# Side-chain recognition between a minibinder and a LexA family protein

The target was a LexA family protein from Burkholderiales.

Target sequence: MNTLAKRLKYARETAGLSQAALAKLIGSGQSTIGSIENGRNQGSGKMLQIARALNINPEWLETGRGPIKPQTEGDIDALNANTSPGPEVRGHVPLISSVQAGEWSDLAVVFREQDAEMWLPCPVKHGPLTFCLRVEGESMKNPAGRPSYDPGDIIFVDPGLCATPGDRVVAKLDDQDKTTFKQYMEEDGRKLLKALNPDWNPRYLEINGNASICGVVIGKWVAE

Starting binder sequence: SNFPLMLRNGLYPLASRLAFEAYLEAARRARSDDEVDEAMEDALDVMIEALRQLRRKAEEGDEEAAREAEEAYESLKELIRRYLEEKERRAQ

All structures and binding outcomes here were computed, and none rests on an experimental measurement.

(1) Asp34→Asn was predicted to leave the binder about as good as the starting design, the first reference. In the binder's third helix, Asp34 had formed a salt bridge with Lys125 in a target loop. The neutral amide kept a hydrogen bond to that lysine, suggesting that a full charge was not essential. Two contacts from the binder's first helix were also lost, without evident cost. The mutation was not retained.

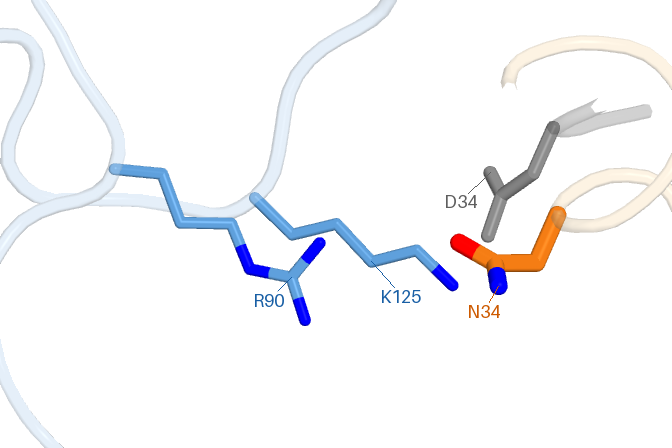
Asp34→Asn beside target Arg90 and Lys125, with the old side chain in gray, the new one in orange and target residues in blue. The close-ups each come from a single predicted structure, whose polar contacts are dashed; some don't hold up in repeat predictions, and the text doesn't count them.

(2) With Tyr73→Lys, predicted binding went up. The tyrosine, in the binder's fourth helix, had rested against Val109 and Val110 of a target helix, whereas the lysine only grazed them. Binder Ile80 also lost contact with Val109, but binder Glu41 and Asp42 gained salt bridges to target Arg90. The benefit may therefore have been indirect, with a flexible chain in place of the ring allowing better charge pairing elsewhere. This variant became the reference.

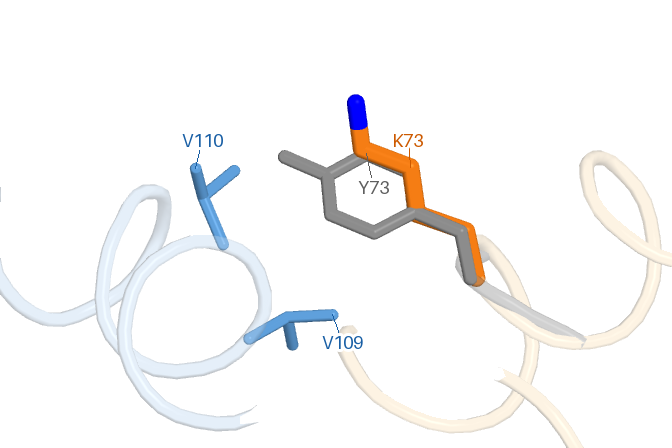
Tyr73→Lys beside target Val109 and Val110, with the old binder superposed on the new pose.

(3) Computed binding strength for the Arg55→Lys variant seemed level with the reference. Arg55, in the third helix, had no persistent partner on the target. In a shifted pose, the lysine lay against target Glu113 and formed a salt bridge. Such pairs often gain little because both charges must shed water, which may explain the neutral result. Arg55 was kept.

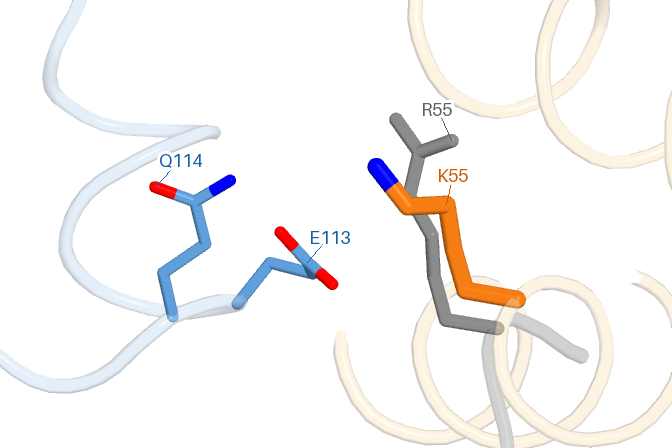
Arg55→Lys near target Glu113 and Gln114.

(4) Met40→Phe/Glu41→Val/Asp45→Pro/Arg52→Gln greatly destabilized the modelled complex. Within the third helix, Phe40 preserved the methionine's packing on target Pro128 and Leu129, but the salt bridges from binder positions 41, 42 and 45 to target Arg90 all disappeared. The pose moved, and binder residue 52 traded a hydrogen bond to the backbone of target Arg112 for one to Ser84. Lost charge pairing and a helix-disrupting proline were plausible causes, though neither was isolated. The variant was discarded.

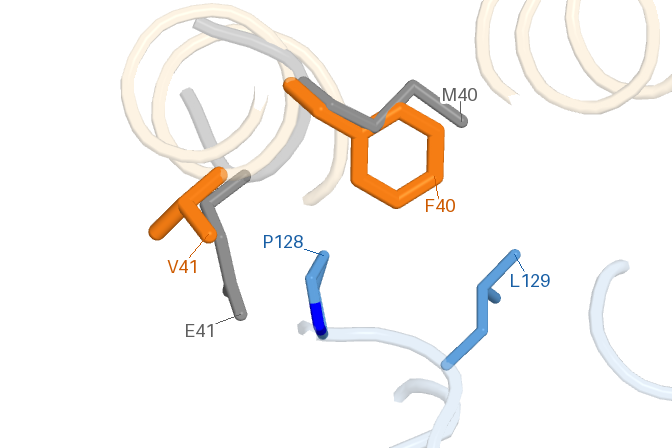
Met40→Phe and Glu41→Val near target Pro128 and Leu129, with the old binder superposed on the new pose.

(5) Asp33→Asn left an equally good binder, as far as the prediction could tell. Neither side chain at this third-helix position held a lasting contact with the target. Although the pose shifted, removing a charge with no partner across the interface apparently mattered little. The reference stood.

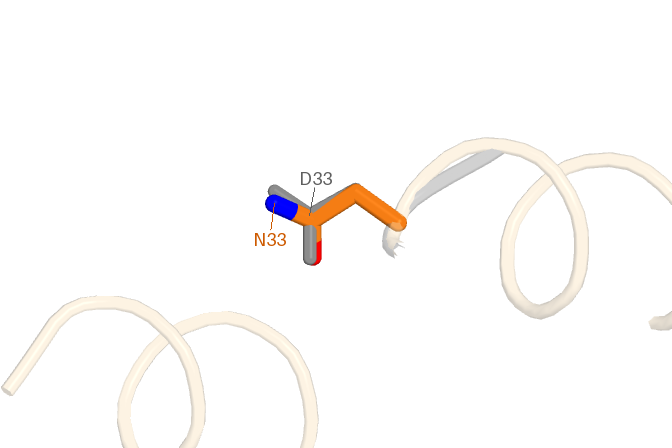
Asp33→Asn, with the old binder superposed on the new pose and no target residue near enough to be drawn.

(6) For Met40→Tyr/Glu41→Phe/Leu51→Arg/Glu88→Tyr, predicted binding fell sharply. No reliable pose emerged, so the new contacts could not be read. In the reference, binder Met40 and Glu41 had both touched target Pro128, Leu51 had grazed Val109, and Glu88 had rested on Cys162. Two adjacent aromatic rings may have crowded the Pro128 loop, and Phe41 could not pair with target Arg90, but the cause remained unresolved. None of the mutations was kept.

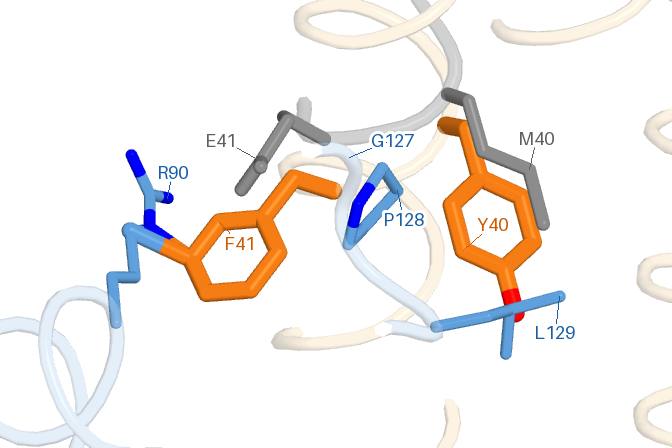
Glu41→Phe and Met40→Tyr with target Arg90, Gly127, Pro128 and Leu129.

(7) The Arg8→Asn/Asp45→Pro/Ile80→Leu/Lys87→Arg variant seemed far weaker than the reference in computed binding. In a shifted pose, binder Asn8 brushed target Leu79 and Ala81, and binder Leu80 added Val109 to its Leu129 contact. Binder Arg87 still touched target Gly160 but lacked the lysine's hydrogen bond to its backbone. Pro45 lay on target Pro85, while the salt bridges from binder positions 42 and 45 to Arg90 were lost. As in variant 4, a proline within the third helix was a suspect, though unproven. The variant was set aside.

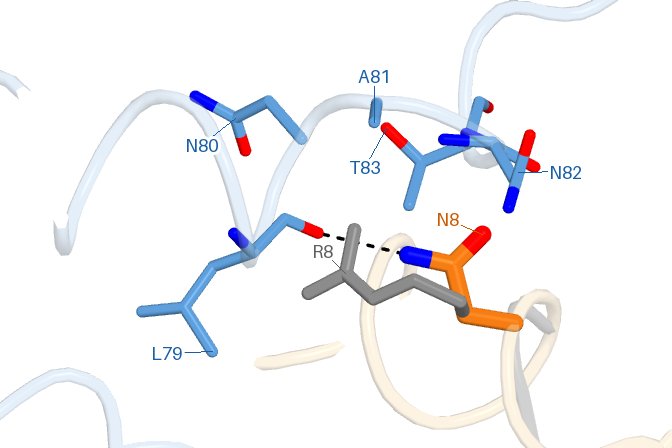
Arg8→Asn near target Leu79 through Thr83, with the old binder superposed on the new pose.

(8) Asp37→Gly/Arg52→Tyr/Ile80→Thr/Leu84→Val was predicted to destabilize the complex severely. Binder Gly37 no longer reached target Pro128, and the smaller Thr80 and Val84 both withdrew from Leu129. The binder shifted and lost its salt bridge to target Lys125. Its Tyr52 found target Gly86, Pro87 and Glu113, and new hydrogen bonds formed, but these apparently could not make up for thinner coverage of the Pro128–Leu129 patch. The reference was unchanged.

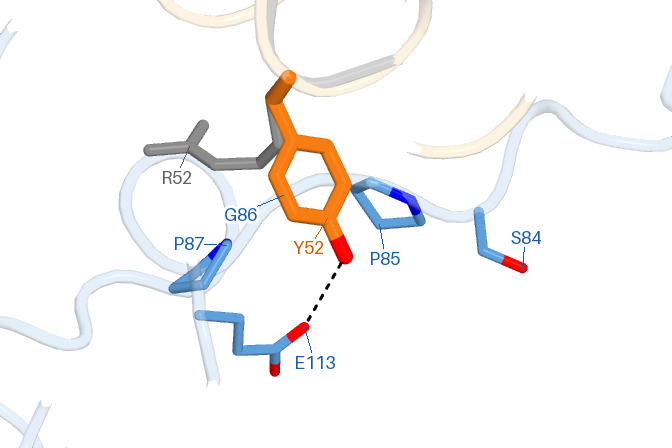
Arg52→Tyr with target Ser84, Pro85, Gly86, Pro87 and Glu113, the old binder superposed on the new pose.

(9) Asp34→Glu/Asp37→Ile/Glu41→Asp/Ile48→Pro left a much weaker binder in the prediction. All four mutations lay in the third helix. In the altered pose, Glu34 and Asp41 retained their charges but not their salt bridges to target Lys125 and Arg90. Ile37 lost target Pro128, and Pro48 lacked the isoleucine's contact with Arg112. Binder Met40 and Leu76 lost packing as well, so the damage extended beyond the mutated sites, possibly through distortion of the helix by proline. The variant was dropped.

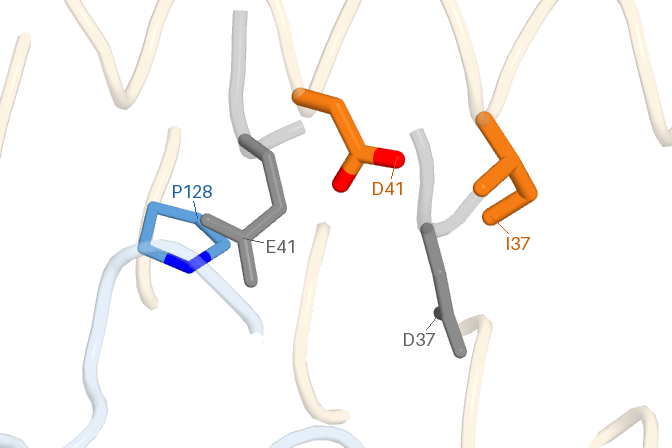
Glu41→Asp and Asp37→Ile near target Pro128, with the old binder superposed on the new pose.

(10) With Lys73→Arg, predicted binding stayed about the same. The lysine had skimmed target Val109 and Val110, and the arginine instead skimmed Asp106. The pose shifted, and binder Arg52 gained a salt bridge to target Glu88. Either long, positively charged side chain thus seemed acceptable at position 73 without close packing. Lys73 remained.

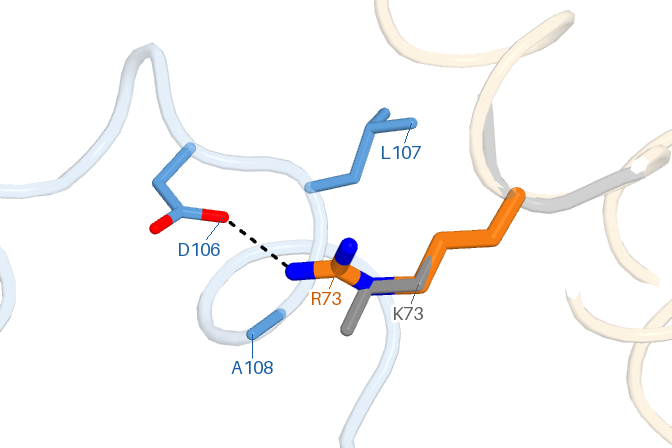
Lys73→Arg near target Asp106, Leu107 and Ala108, with the old binder superposed on the new pose.

(11) Predicted binding strength for Met40→Leu/Leu44→Thr/Arg55→Val/Tyr83→Trp was far below that of the reference. The variant could not be placed reliably on the target. Binder Met40 and Tyr83 had converged on target Pro128 and Leu129 from separate helices, with Leu44 at the edge and Arg55 making no lasting contact. Reshaping three side chains around one patch may have spoiled the fit, although no single mutation could be blamed. All four were rejected.

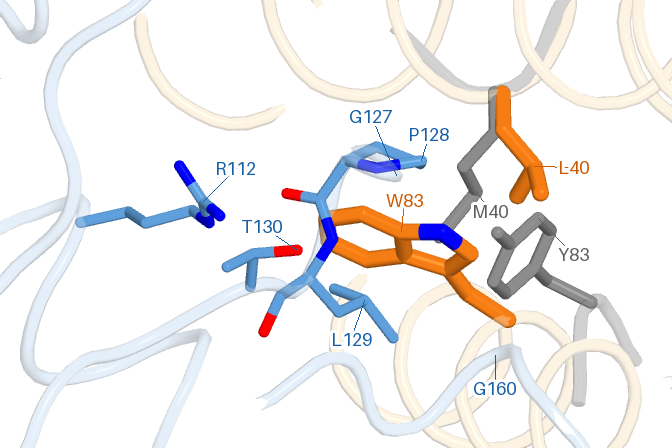
Tyr83→Trp and Met40→Leu near target Arg112, Gly127 through Thr130 and Gly160, with the variant superposed on the earlier pose.

(12) Glu41→Arg/Leu44→Lys/Leu76→Val/Tyr83→Ile strongly destabilized the computed complex. Again, no dependable pose was found. The mutations introduced positive charges where binder Glu41 had paired with target Arg90 and Leu44 had lain near Arg112. They also shortened binder side chains that had packed on target Val109 (Leu76) and on Pro128 and Leu129 (Tyr83). Repulsion and lost nonpolar contact were both reasonable explanations. The reference was retained.

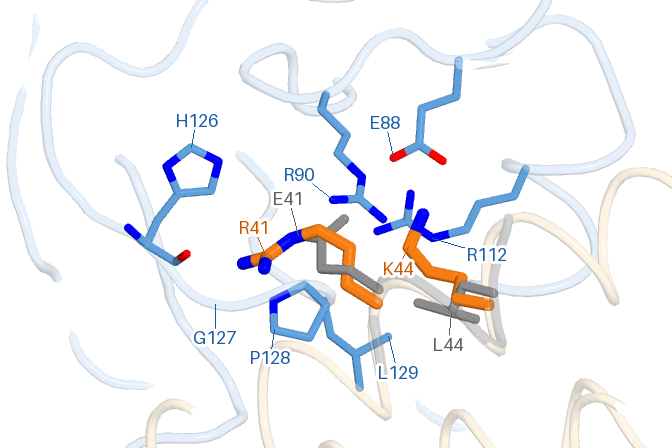
Glu41→Arg and Leu44→Lys near target Glu88, Arg90, Arg112 and His126 through Leu129, with the variant superposed on the earlier pose.

(13) Lys73→Phe was expected to leave the binder weaker. In a shifted pose, the ring packed against target Val109 and Val110, which the lysine had only brushed, so local contact did not account for the loss. Both tyrosine and phenylalanine had now fared worse than lysine, while arginine had matched it. This suggested that position 73 preferred flexibility or positive charge to an aromatic ring. Lys73 was kept.

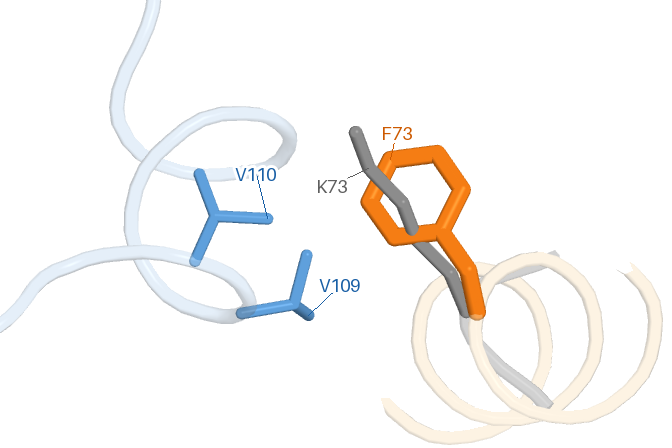
Lys73→Phe beside target Val109 and Val110.

(14) For Asp37→Glu/Leu44→Phe/Leu76→Arg/Lys77→Glu, predicted binding dropped steeply. The modelled pose was too uncertain to interpret. Binder Leu76 had packed on target Val109, a poor partner for a charged group, and binder Lys77 had lain near target Asp106, which a glutamate could repel. The larger side chains at binder positions 37 and 44 might also have crowded target Pro128. These possibilities could not be separated, and the variant was abandoned.

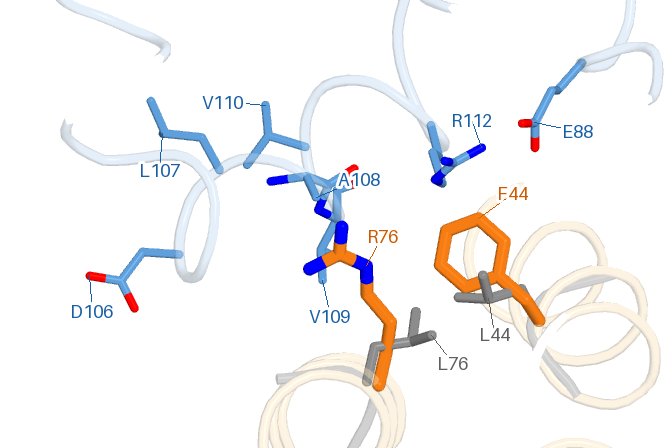
Leu44→Phe and Leu76→Arg near target Glu88, Asp106 through Val110 and Arg112, with the variant superposed on the earlier pose.

(15) The Pro4→Glu variant seemed on a par with the reference in computed binding strength. Neither residue, in the binder's first helix, engaged the target consistently, which probably explained the tolerance. Binder Arg52 gained a hydrogen bond to the backbone of target Glu113 without clear benefit. The mutation was not carried forward.

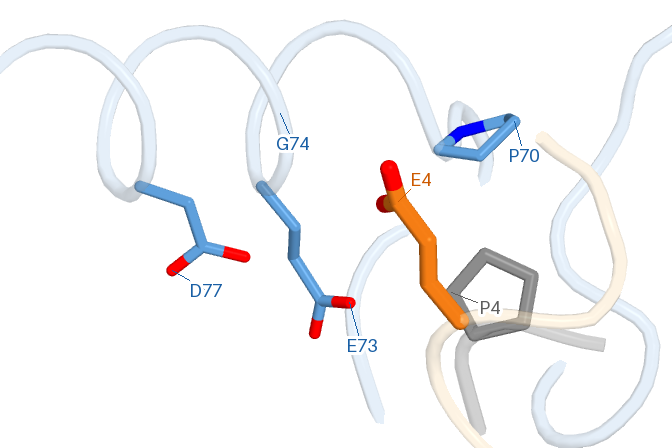
Pro4→Glu near target Pro70, Glu73, Gly74 and Asp77, with the old binder superposed on the new pose.

(16) Ile80→Tyr destabilized the predicted complex. The isoleucine, in the fourth helix, had packed on target Leu129, and the tyrosine reached Ser105, Ala108 and Val109 as well. Broader contact did not explain the decline. The ring may have fitted awkwardly between the target's helix and loop, or buried its hydroxyl without a partner. Ile80 stayed.

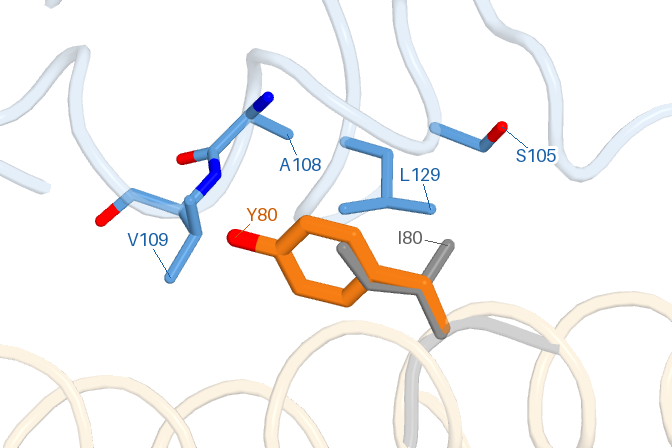
Ile80→Tyr with target Ser105, Ala108, Val109 and Leu129, the old binder superposed on the new pose.

(17) Pro4→Ala/Glu41→Gln/Leu51→Tyr/Glu88→Lys left a stronger binder according to the prediction. Binder Tyr51 packed on target Val110, whereas the leucine had only grazed Val109. Gln41 stayed on target Pro128 but gave up the salt bridge to Arg90, showing that this pair was dispensable in this setting. Binder Lys88 maintained contact with target Cys162, and Ala4 had no steady partner. As the pose shifted, binder Arg52 gained a hydrogen bond to the backbone of target Phe111. The added packing and hydrogen bond may have helped, but no mutation was tested alone. All four were carried forward.

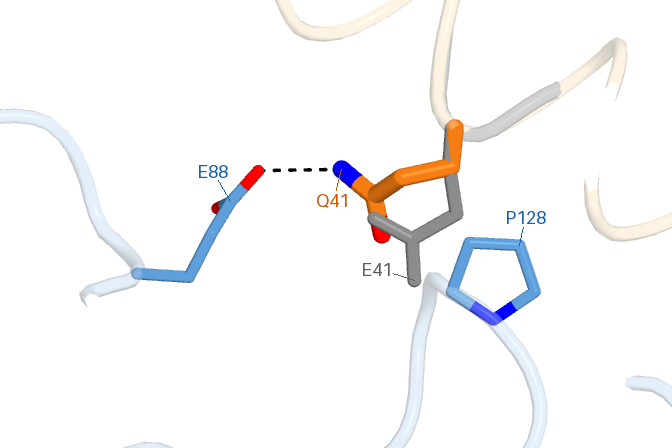
Glu41→Gln near target Glu88 and Pro128, with the old binder superposed on the new pose.

Variant 17 was the best design overall, combining Pro4→Ala/Glu41→Gln/Leu51→Tyr/Tyr73→Lys/Glu88→Lys. It was predicted to bind far better than the starting design, and its interface was modelled with confidence.

Final binder sequence: SNFALMLRNGLYPLASRLAFEAYLEAARRARSDDEVDEAMQDALDVMIEAYRQLRRKAEEGDEEAAREAEEAKESLKELIRRYLEEKKRRAQ

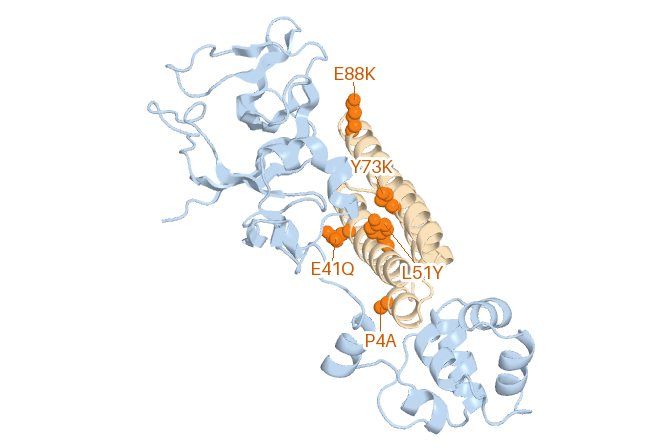
The whole final complex, with the target in pale blue, the binder in pale orange and side chains that differ from the start as orange spheres.

The predictions favored a binder whose third and fourth helices covered two nonpolar patches on the target. At the Pro128–Leu129 loop, binder Met40, Ile80 and Tyr83 supplied hydrophobic packing, flanked by Asp37 and Gln41. At Val109–Val110, the partners were binder Leu76, Tyr51 and Lys73, which did pack there in the final pose. Binder Leu84, Lys87, Lys88 and Ala91 extended the interface along target Pro159, Gly160 and Cys162, while binder Asn2 and Leu5 met the target helix around Ala53. Polar contacts ran from binder Asp34 to target Lys125, and from binder Arg52 and Lys87 to the target backbone.

Single mutations gave the firmest guidance. The predictions favored lysine or arginine over an aromatic ring at binder position 73, preferred isoleucine to tyrosine at 80, and accepted either aspartate or asparagine at 34. Combined mutations argued more tentatively against proline within the third helix, against shrinking or reshaping several side chains around target Pro128 and Leu129, and against placing a charge at binder position 76, opposite target Val109.